The starting design is an antibody Fv modelled against protein translation factor SUI1 homolog.

Target: MSNDDSLDDLLDELDSQGDLETSQQVLSIRMETRRYGKPVTIIEGFDLPDSEIQSVASDLKSAMGTGGTVDEGRIELQGDHQDRVPELLRDRGFEIRK

Starting design: VH: QVQLVESGGNVVQPGRSLRLSCTASGFKFSDYDMHWVRQAPDKGLEWVAIIRTGEDNEFYADSVKGRFTISRDNSKDTLYLQMNSLRAEDTAVYYCAKEFEDDDGPLAFDVWGQGTTVTVSS VL: DIQMTQSPSTLSASVGDRVTITCRASQSVSYSIAWYQQKPGKAPKLLIYKLSNLYSGVPSRFSGSGSGTEFTLTISGLQPDDFATYYCQQYYTSDTFGQGTKVEIK

In silico complex, binder last:
Amino acid sequence: MSNDDSLDDLLDELDSQGDLETSQQVLSIRMETRRYGKPVTIIEGFDLPDSEIQSVASDLKSAMGTGGTVDEGRIELQGDHQDRVPELLRDRGFEIRK
Amino acid sequence: QVQLVESGGNVVQPGRSLRLSCTASGFKFSDYDMHWVRQAPDKGLEWVAIIRTGEDNEFYADSVKGRFTISRDNSKDTLYLQMNSLRAEDTAVYYCAKEFEDDDGPLAFDVWGQGTTVTVSS
Amino acid sequence: DIQMTQSPSTLSASVGDRVTITCRASQSVSYSIAWYQQKPGKAPKLLIYKLSNLYSGVPSRFSGSGSGTEFTLTISGLQPDDFATYYCQQYYTSDTFGQGTKVEIK
């Protein structure tokens, strides 16, 4: 019975920590030109474990209908998505640097 | 099953023109970016040109820029390389190559043709 | 331009040997590395892409590793069919090949 209380406390702590980390992160978004003029949208400034960055990347790839990867803590999306990505990231609680 | 077949290689004098063709089969040609890669005798591989799907989106190695033109005809599943003002250093086996991709984006060249030989000599 | 430098240029080995070929990039190319095998008179064949992914039908004795600017192709238990020339390729910003490594029978 005491295990149920401990589990609830752990879950509350994890949830609180996740919200705090997200709300304190200011991200930058830019476009790079890669292989033969192909645009890539770069999102950086995360202070999260790689698994959580992968989760954000997966959401963005689905929302944009595009390919992408996570490289050295940065999200890279195929195409120029500088117009739509900031809103999606703000919806997840991030702040976007100008 | 998936195949690329080059043709049009020949022996020509410097300053002349030549057109190479690459016929594709076994995949939807219009979905893929296509490349030319060449190999001079007893030398390594050198990328030459790319043509992307859709709109005209052509890029060239500096060594051929202004002299070579890549094009495609999706109704014939055929890639072309028009080579003008040929020089001795253009002597090579010319391969066409198919780029592939996965969920993360564009990748390397998974299918190559057998090559066609261009010799430029006096 | 990103330069790719392979070493060694030539390697003599016996069947059963473990061989390692190194490729160095002049700047970071992330995971965008491929390896090809080429036999005389034949087109290159893709072995490995995305750093360490084995292409379909390639024997598991081939493996790729590395990061950033330094990459290796390893052949564990060299077979007679593996005597060939090997090329690395970066496809991060453009397409650049290493100059090749010829694996010869000792």
């Amino acid at each position: 019975m005491s295990n149920d209380d401990s589990l609830d406390d752990l879950l509350d702590e994890l949830d609180s920590q996740g919200d705090l980390e997200t709300s304190q992160q200011v991200l930058s978004i830019r476009m790079e030109t890669r292989r033969y003029g192909k645009p890539v949208t770069i999102i950086e400034g995360f202070d999260l474990p790689d698994s959580e960055i992968q989760s954000v990347a997966s959401d963005l790839k689905s929302a944009m209908g595009t390919g992408g990867t996570v490289d050295e803590g940065r999200i890279e999306l195929q195409g120029d998505h500088q117009d739509r990505v900031p809103e999606l990231l703000r919806d997840r609680g991030f702040e976007i640097r100008k | 099953q998936v195949q690329l077949v080059e043709s049009g290689g020949n022996v020509v004098q410097p300053g002349r023109s030549l057109r190479l063709s690459c016929t594709a089969s076994g995949f939807k040609f219009s979905d893929y970016d296509m490349h030319w890669v060449r190999q001079a005798p007893d030398k390594g591989l050198e990328w030459v040109a790319i043509i992307r799907t859709g709109e005209d989106n052509e890029f060239y190695a500096d060594s051929v820029k202004g002299r070579f033109t890549i094009s495609r005809d999706n109704s014939k599943d055929t890639l072309y390389l028009q080579m003008n003002s040929l020089r001795a250093e253009d002597t090579a086996v010319y391969y066409c190559a198919k780029e592939f991709e996965d969920d993360d984006g564009p990748l390397a060249f998974d299918v190559w043709g057998q090559g066609t030989t261009v010799t430029v000599s006096s | 331009d990103i330069q790719m430098t392979q070493s060694p240029s030539t390697l003599s080995a016996s069947v059963g040997d473990r061989v390692t070929i190194t490729c160095r990039a002049s700047q970071s190319v992330s995971y965008s590395i491929a390896w090809y095998q080429q036999k005389p008179g034949k087109a290159p064949k893709l072995l490995i892409y995305k750093l360490s992914n084995l292409y379909s039908g390639v024997p598991s004795r081939f493996s790729g590793s590395g990061s950033g600017t330094e990459f290796t192709l390893t052949i564990s238990g060299l077979q007679p069919d593996d005597f060939a020339t090997y090329y690395c390729q970066q496809y991060y910003t453009s397409d650049t090949f290493g100059q090749g490594t010829k694996v010869e029978i000792k």

Residues are numbered sequentially along each chain. The Fv closes around target R35 and Y36: heavy-chain E99 and light-chain D95 form salt bridges with R35, while heavy-chain W47, I50 and F59 pack against Y36. CDR-H3 reaches target K61, G68 and T69, and CDR-L1 reaches D71. All structures and binding outcomes here are computed predictions, not measurements. Each mutant is compared with the parent, the best design up to that point.

## Mutant 1

The predicted effect of heavy-chain F59L with light-chain T93Q is a reduction in binding. In the parent, heavy-chain F59 lies against target Y36 and G37, while light-chain T93 only grazes R34 to Y36. The mutant cannot be placed reliably, so contacts offer no explanation. The starting design remains the parent.

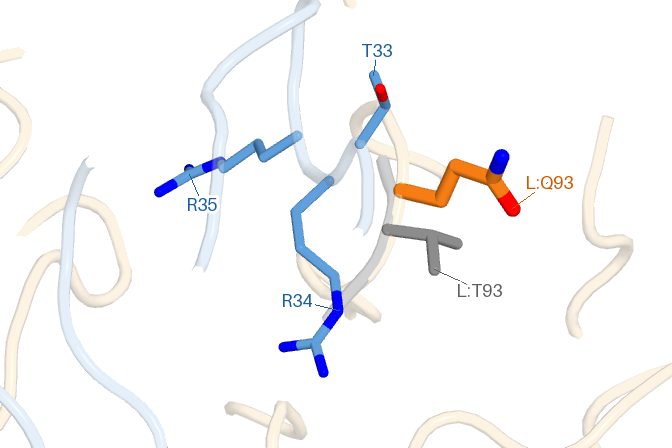
Light-chain T93Q beside target T33, R34 and R35, with the old side chain gray, the new one orange and target residues blue. The close-ups each come from a single predicted structure, whose polar contacts are dashed; the text follows the consensus of the predictions, so the two can differ.

## Mutant 2

After light-chain S30R and S32H, the modelled interface is plausibly far more stable. In CDR-L1, a hydrogen bond from S30 to target D71 gives way to salt bridges from R30 to D71 and E72, plus packing against the like-charged R74. Light-chain H32 adds a hydrogen bond to target R34, and light-chain Y31 gains one to E76. Charge complementarity probably helps, although neither mutation is isolated. Both are carried forward.

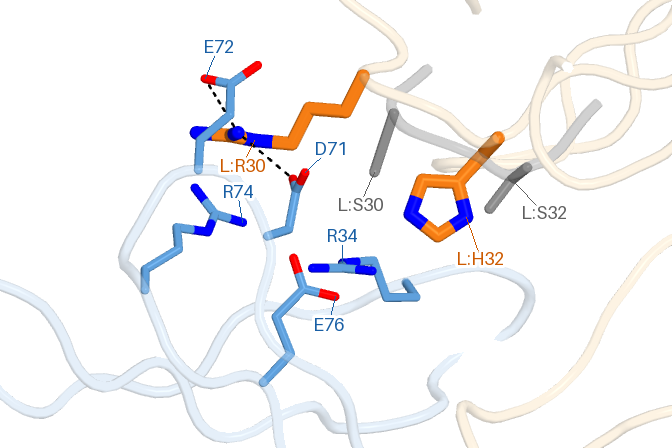
Light-chain S30R and S32H with target R34, D71, E72, R74 and E76.

## Mutant 3

For heavy-chain L107F with light-chain R30G, the predicted outcome is a loss of affinity. Heavy-chain position 107 keeps its backbone hydrogen bond to target R35. Glycine in CDR-L1, however, gives up the salt bridges to target D71 and E72, the likelier cause. Neither mutation is kept.

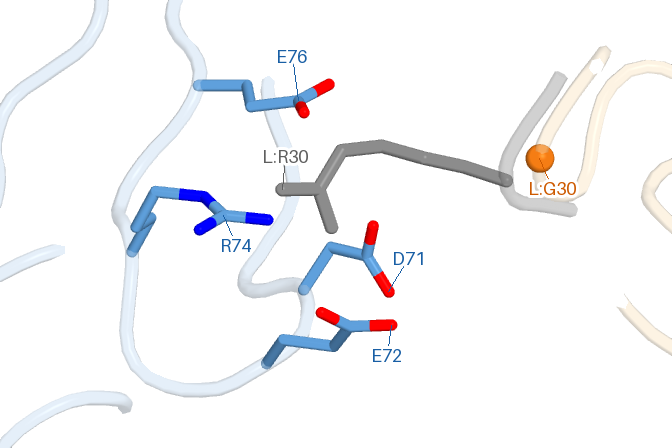
Light-chain R30G with target D71, E72, R74 and E76.

## Mutant 4

Consider heavy-chain D104E with light-chain Y92H: predicted affinity is lower than the parent's. The longer acid in CDR-H3 preserves the contacts with target T69 and Q78. Histidine in CDR-L3 loses the tyrosine's hydrogen bond to target E32 and its packing on R34, perhaps for lack of reach. The parent stands.

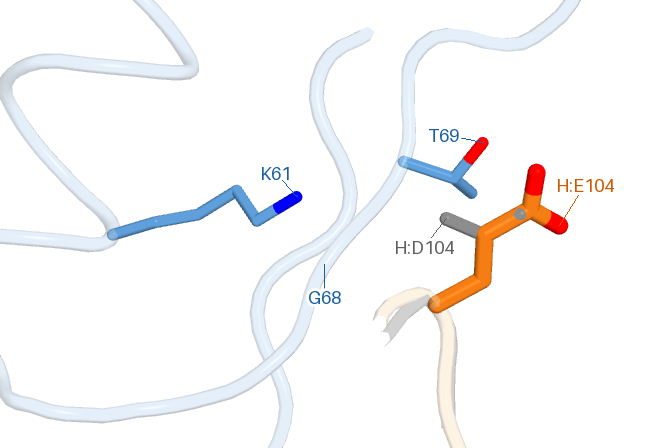
Heavy-chain D104E with target K61, G68 and T69.

## Mutant 5

Our model estimates that heavy-chain R52Q with L107H boosts binding. In CDR-H2, glutamine retains the hydrogen bond to the backbone of target Y36 while removing a positive charge beside K38, which plausibly relieves repulsion. Heavy-chain H107 keeps the backbone bond to target R35, and light-chain K50 gains a hydrogen bond to T69. The two contributions cannot be separated, and both mutations join the parent.

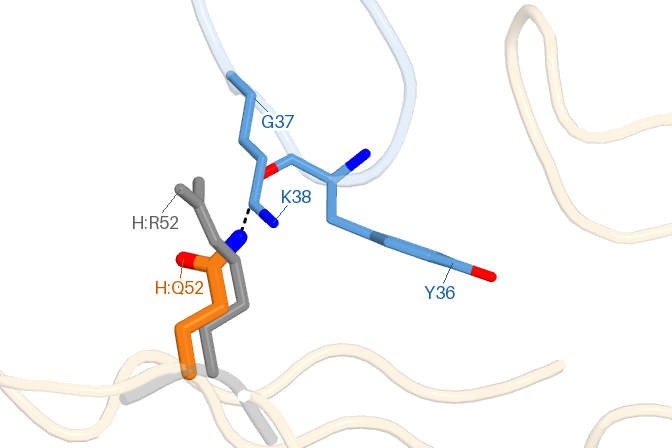
Heavy-chain R52Q with target Y36, G37 and K38.

## Mutant 6

The computed effect of heavy-chain P106E with light-chain Y31I is a large reduction in binding. CDR-H3 trades proline packing on target Q78 for a negative charge near the acidic E76. In CDR-L1, tyrosine covers target T69, D71 and E76 and hydrogen-bonds to E76, whereas isoleucine reaches only D71. Either change could be costly, and both are dropped.

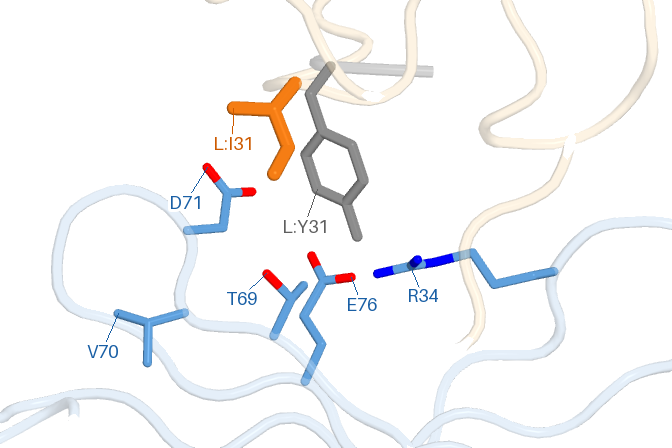
Light-chain Y31I with target R34, T69, V70, D71 and E76.

## Mutant 7

With light-chain Y31K and D95Y, the predicted interface is plausibly much less stable. Despite its complementary charge, the lysine only brushes target D71. The new CDR-L3 tyrosine still packs against target R35 and Y36 but lacks the aspartate's salt bridge and hydrogen bond. Heavy-chain E99 also loses its bridge to R35, probably leaving that charge poorly compensated. The parent is retained.

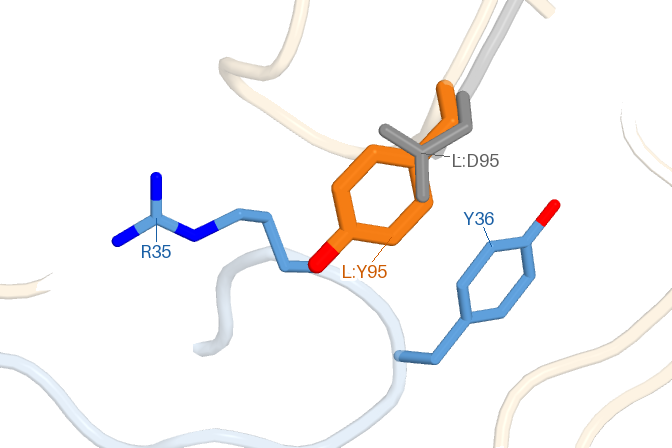
Light-chain D95Y with target R35 and Y36.

## Mutant 8

Heavy-chain H107Y with light-chain Y31N gives a large predicted loss of affinity. The backbone bond from heavy-chain position 107 to target R35 survives. Asparagine hardly reaches target D71, and neighbouring light-chain H32 loses its bond to R34. A small polar group seems a poor substitute for the CDR-L1 ring, though the added CDR-H3 bulk may also matter. Neither mutation is kept.

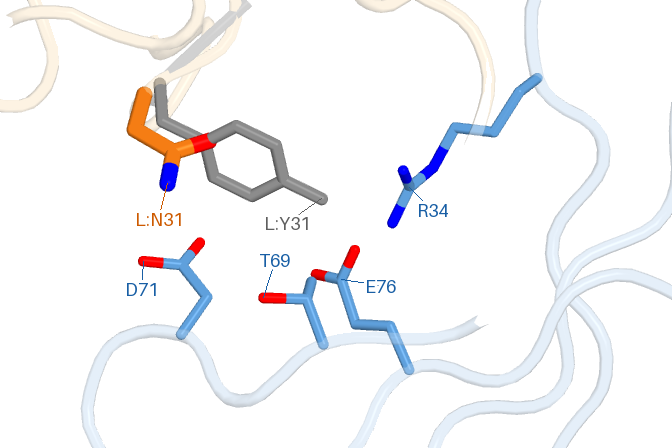
Light-chain Y31N with target R34, T69, D71 and E76.

## Mutant 9

Heavy-chain H35M and F59W together lower the predicted affinity. CDR-H1 position 35 stays at the fringe of target Y36, while the tryptophan extends CDR-H2 packing from Y36 to G37. These local contacts do not explain the decline, although light-chain Y92 loses its bond to target E32 elsewhere. The parent is unchanged.

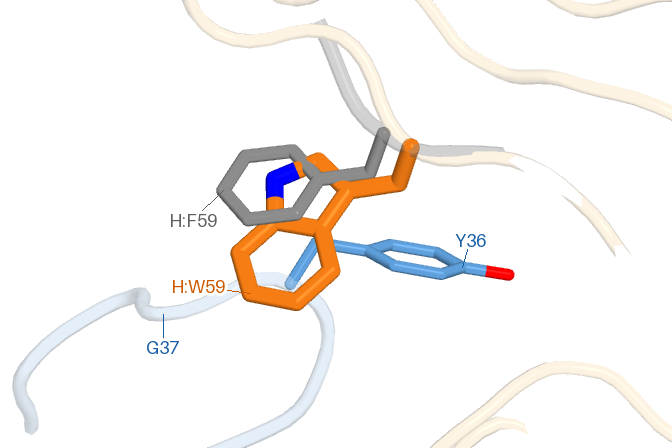
Heavy-chain F59W with target Y36 and G37.

## Mutant 10

Our model estimates that heavy-chain D103I with light-chain Y92S diminishes binding. Isoleucine preserves the CDR-H3 backbone bonds to target K61 and G68 but cannot form the salt bridge to K61, which heavy-chain D104 takes over. Serine loses the tyrosine's contacts with target E32 and R34 and its backbone bond to R35, possibly the less easily offset loss. Both are dropped.

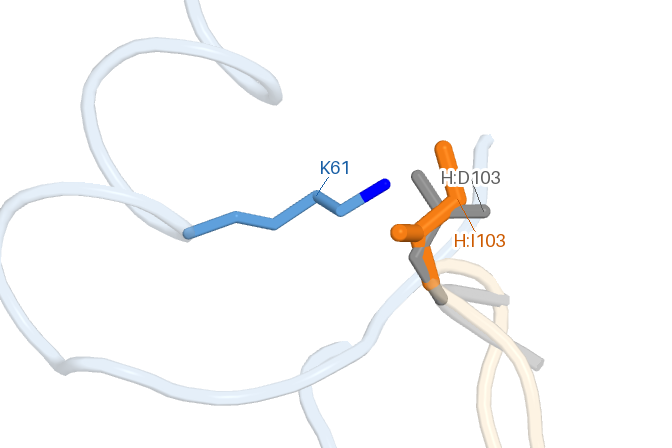
Heavy-chain D103I with target K61.

## Mutant 11

The predicted effect of heavy-chain P106D with light-chain K50N is a large drop in binding. Where proline packs on target Q78, aspartate only skims K38 and Q78. In CDR-L2, asparagine loses the lysine's hydrogen bond and packing with target T69, presumably because it is too short. The parent stands.

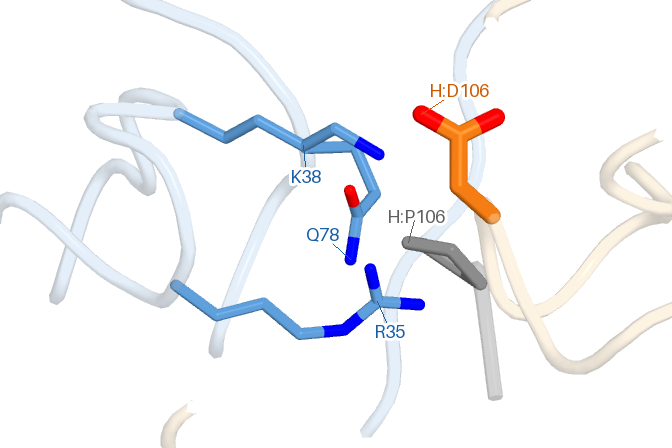
Heavy-chain P106D with target R35, K38 and Q78.

## Mutant 12

After light-chain R30N and D95Y, the modelled interface is plausibly far less stable. The neutral asparagine cannot form the salt bridges to target D71 and E72. The tyrosine hydrogen-bonds to target R35 here, but probably cannot make up for the aspartate's charge. Neither mutation is carried forward.

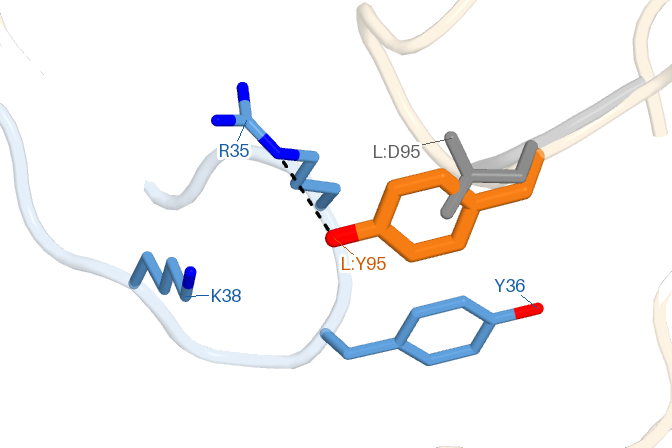
Light-chain D95Y with target R35, Y36 and K38.

## Mutant 13

For heavy-chain D104Q with light-chain H32D, the predicted outcome is a large loss of affinity. Glutamine still packs on target T69. The new aspartate loses the histidine's bond to target R34 and forms no salt bridge in its place, while light-chain Y31 loses its T69 packing and E76 bond. This suggests a disturbed CDR-L1, though the charge removed from CDR-H3 may contribute. Both are dropped.

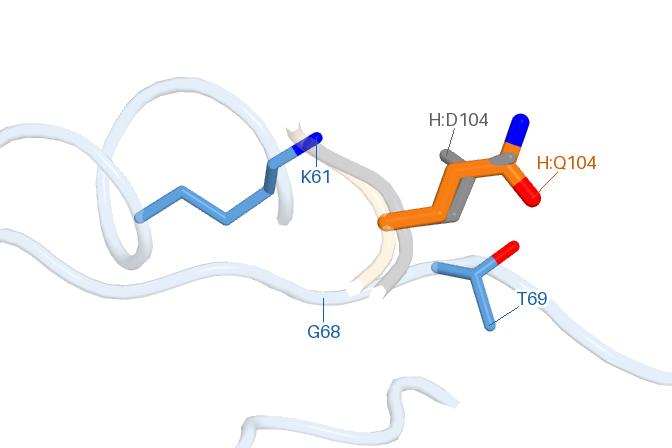
Heavy-chain D104Q with target K61, G68 and T69.

## Mutant 14

Consider heavy-chain F109W with light-chain Y92A: the expected affinity falls below the parent's. The CDR-H3 position goes from marginal contact with target R35 to no lasting contact. Alanine forfeits the tyrosine's bonds to target E32 and R35 and its packing on R34. As with histidine and serine here, light-chain R30 switches from target E72 to E76, suggesting that the tyrosine also helps position CDR-L1. The parent is retained.

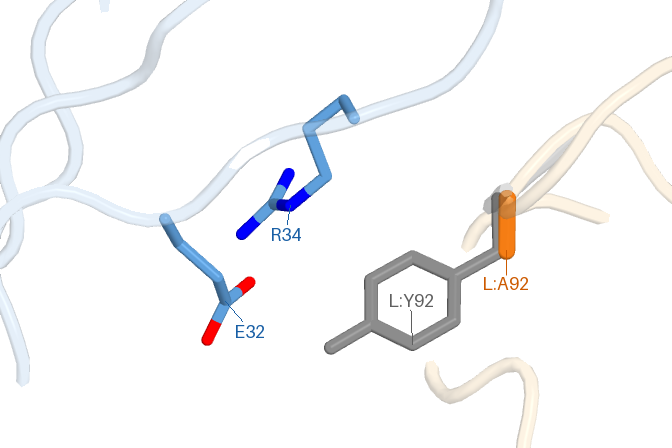
Light-chain Y92A with target E32 and R34.

## Mutant 15

Our model estimates that light-chain Y31N with K50E weakens binding. Asparagine again gives up the ring's contacts with target T69 and E76, and glutamate loses the lysine's hold on T69. The decline is milder than in mutant 8, which shares Y31N, so the accompanying mutation apparently matters too. Neither is kept.

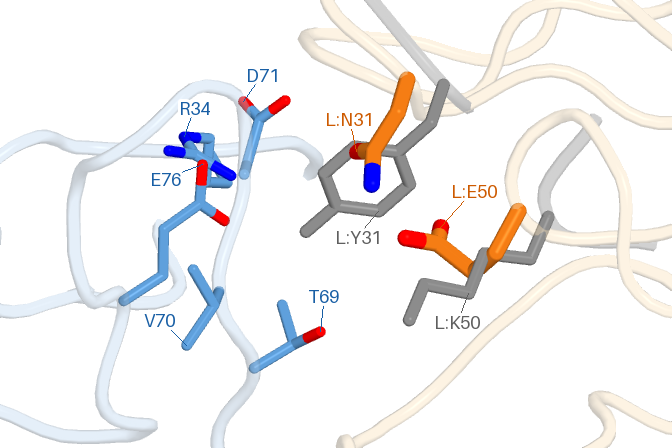
Light-chain Y31N and K50E with target R34, T69, V70, D71 and E76.

## Mutant 16

The computed effect of light-chain Y91W with S94A is a large reduction in binding. In CDR-L3, tryptophan keeps the packing on target R35 and adds a backbone bond to it, while position 94 stays peripheral. Elsewhere, heavy-chain D103, heavy-chain H107 and light-chain K50 lose hydrogen bonds to target K61, R35 and T69, respectively. The larger ring may shift the fit, but that is uncertain. The parent stands.

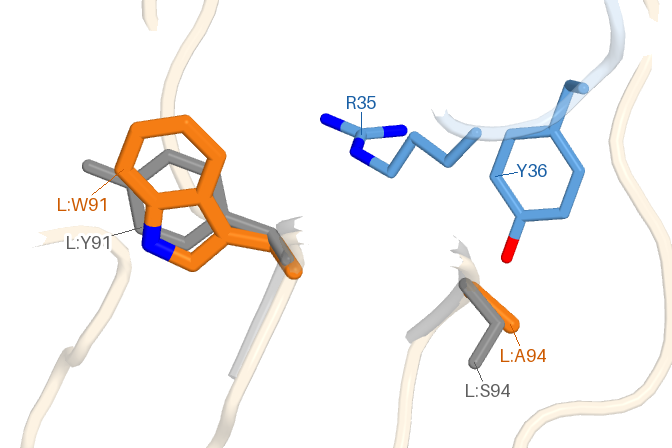
Light-chain Y91W and S94A with target R35 and Y36.

## Mutant 17

With heavy-chain F59G and light-chain R30L, the predicted interface is plausibly less stable. Glycine removes a ring that packs against target Y36. Leucine only grazes target R74 and, like glycine and asparagine at this light-chain position, offers no charge to D71 and E72. Both losses could contribute, and neither mutation is kept.

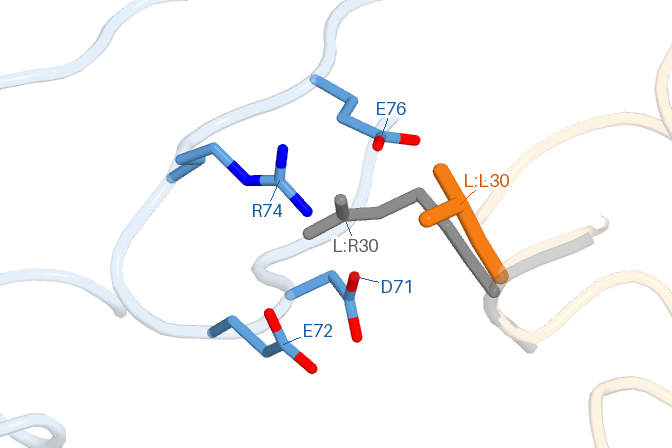
Light-chain R30L with target D71, E72, R74 and E76.

## Mutant 18

Heavy-chain E99D with P106N gives a large predicted loss of affinity. Glutamate bridges target R35 and K38, whereas the shorter aspartate reaches only R35. Asparagine loses the proline's packing on target Q78, and heavy-chain D103 and H107 lose backbone bonds to K61 and R35. Proline's rigidity may help shape CDR-H3, which would fit all three replacements tried. The parent is unchanged.

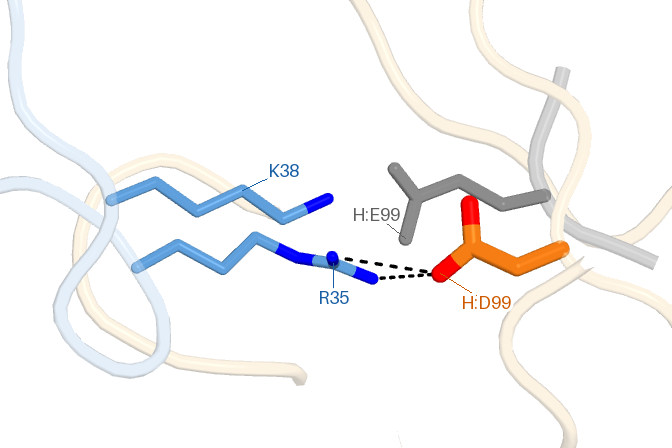
Heavy-chain E99D with target R35 and K38.

## Final design and target preferences

The best design is mutant 5, which carries light-chain S30R and S32H and heavy-chain R52Q and L107H. Its modelled interface is confident, and it is predicted to bind far better than the starting design.

Final design: VH: QVQLVESGGNVVQPGRSLRLSCTASGFKFSDYDMHWVRQAPDKGLEWVAIIQTGEDNEFYADSVKGRFTISRDNSKDTLYLQMNSLRAEDTAVYYCAKEFEDDDGPHAFDVWGQGTTVTVSS VL: DIQMTQSPSTLSASVGDRVTITCRASQSVRYHIAWYQQKPGKAPKLLIYKLSNLYSGVPSRFSGSGSGTEFTLTISGLQPDDFATYYCQQYYTSDTFGQGTKVEIK

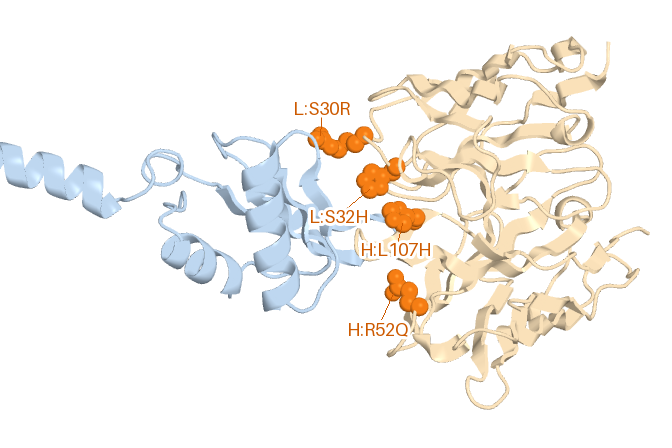
The whole final complex, with the target pale blue, the binder pale orange and side chains that differ from the start as orange spheres.

Because mutations were made in pairs, preferences at single positions are inferences. Around target R35 and Y36, the predictions favor acids at heavy-chain E99 and light-chain D95, tyrosine at light-chain 91, and hydrophobic packing from heavy-chain W47, I50 and F59. Near target K38, they favor the neutral heavy-chain Q52, which came with H107, and a glutamate at heavy-chain 99 long enough to reach the lysine.

The acidic target residues D71, E72 and E76 appear to suit light-chain R30 for charge pairing and Y31 for packing and hydrogen bonding. The predictions also favor light-chain H32 and Y92 at target R34 and E32, light-chain K50 at T69, and a CDR-H3 that keeps heavy-chain D103, D104 and P106 along target K61, G68, T69 and Q78.

They argue against replacing the contacting tyrosines, neutralizing salt-bridge partners, or substituting polar residues for the CDR-H3 proline. Enlarging aromatic side chains brings no predicted benefit in the pairs tried, and a complementary charge appears useful only where it can reach its partner.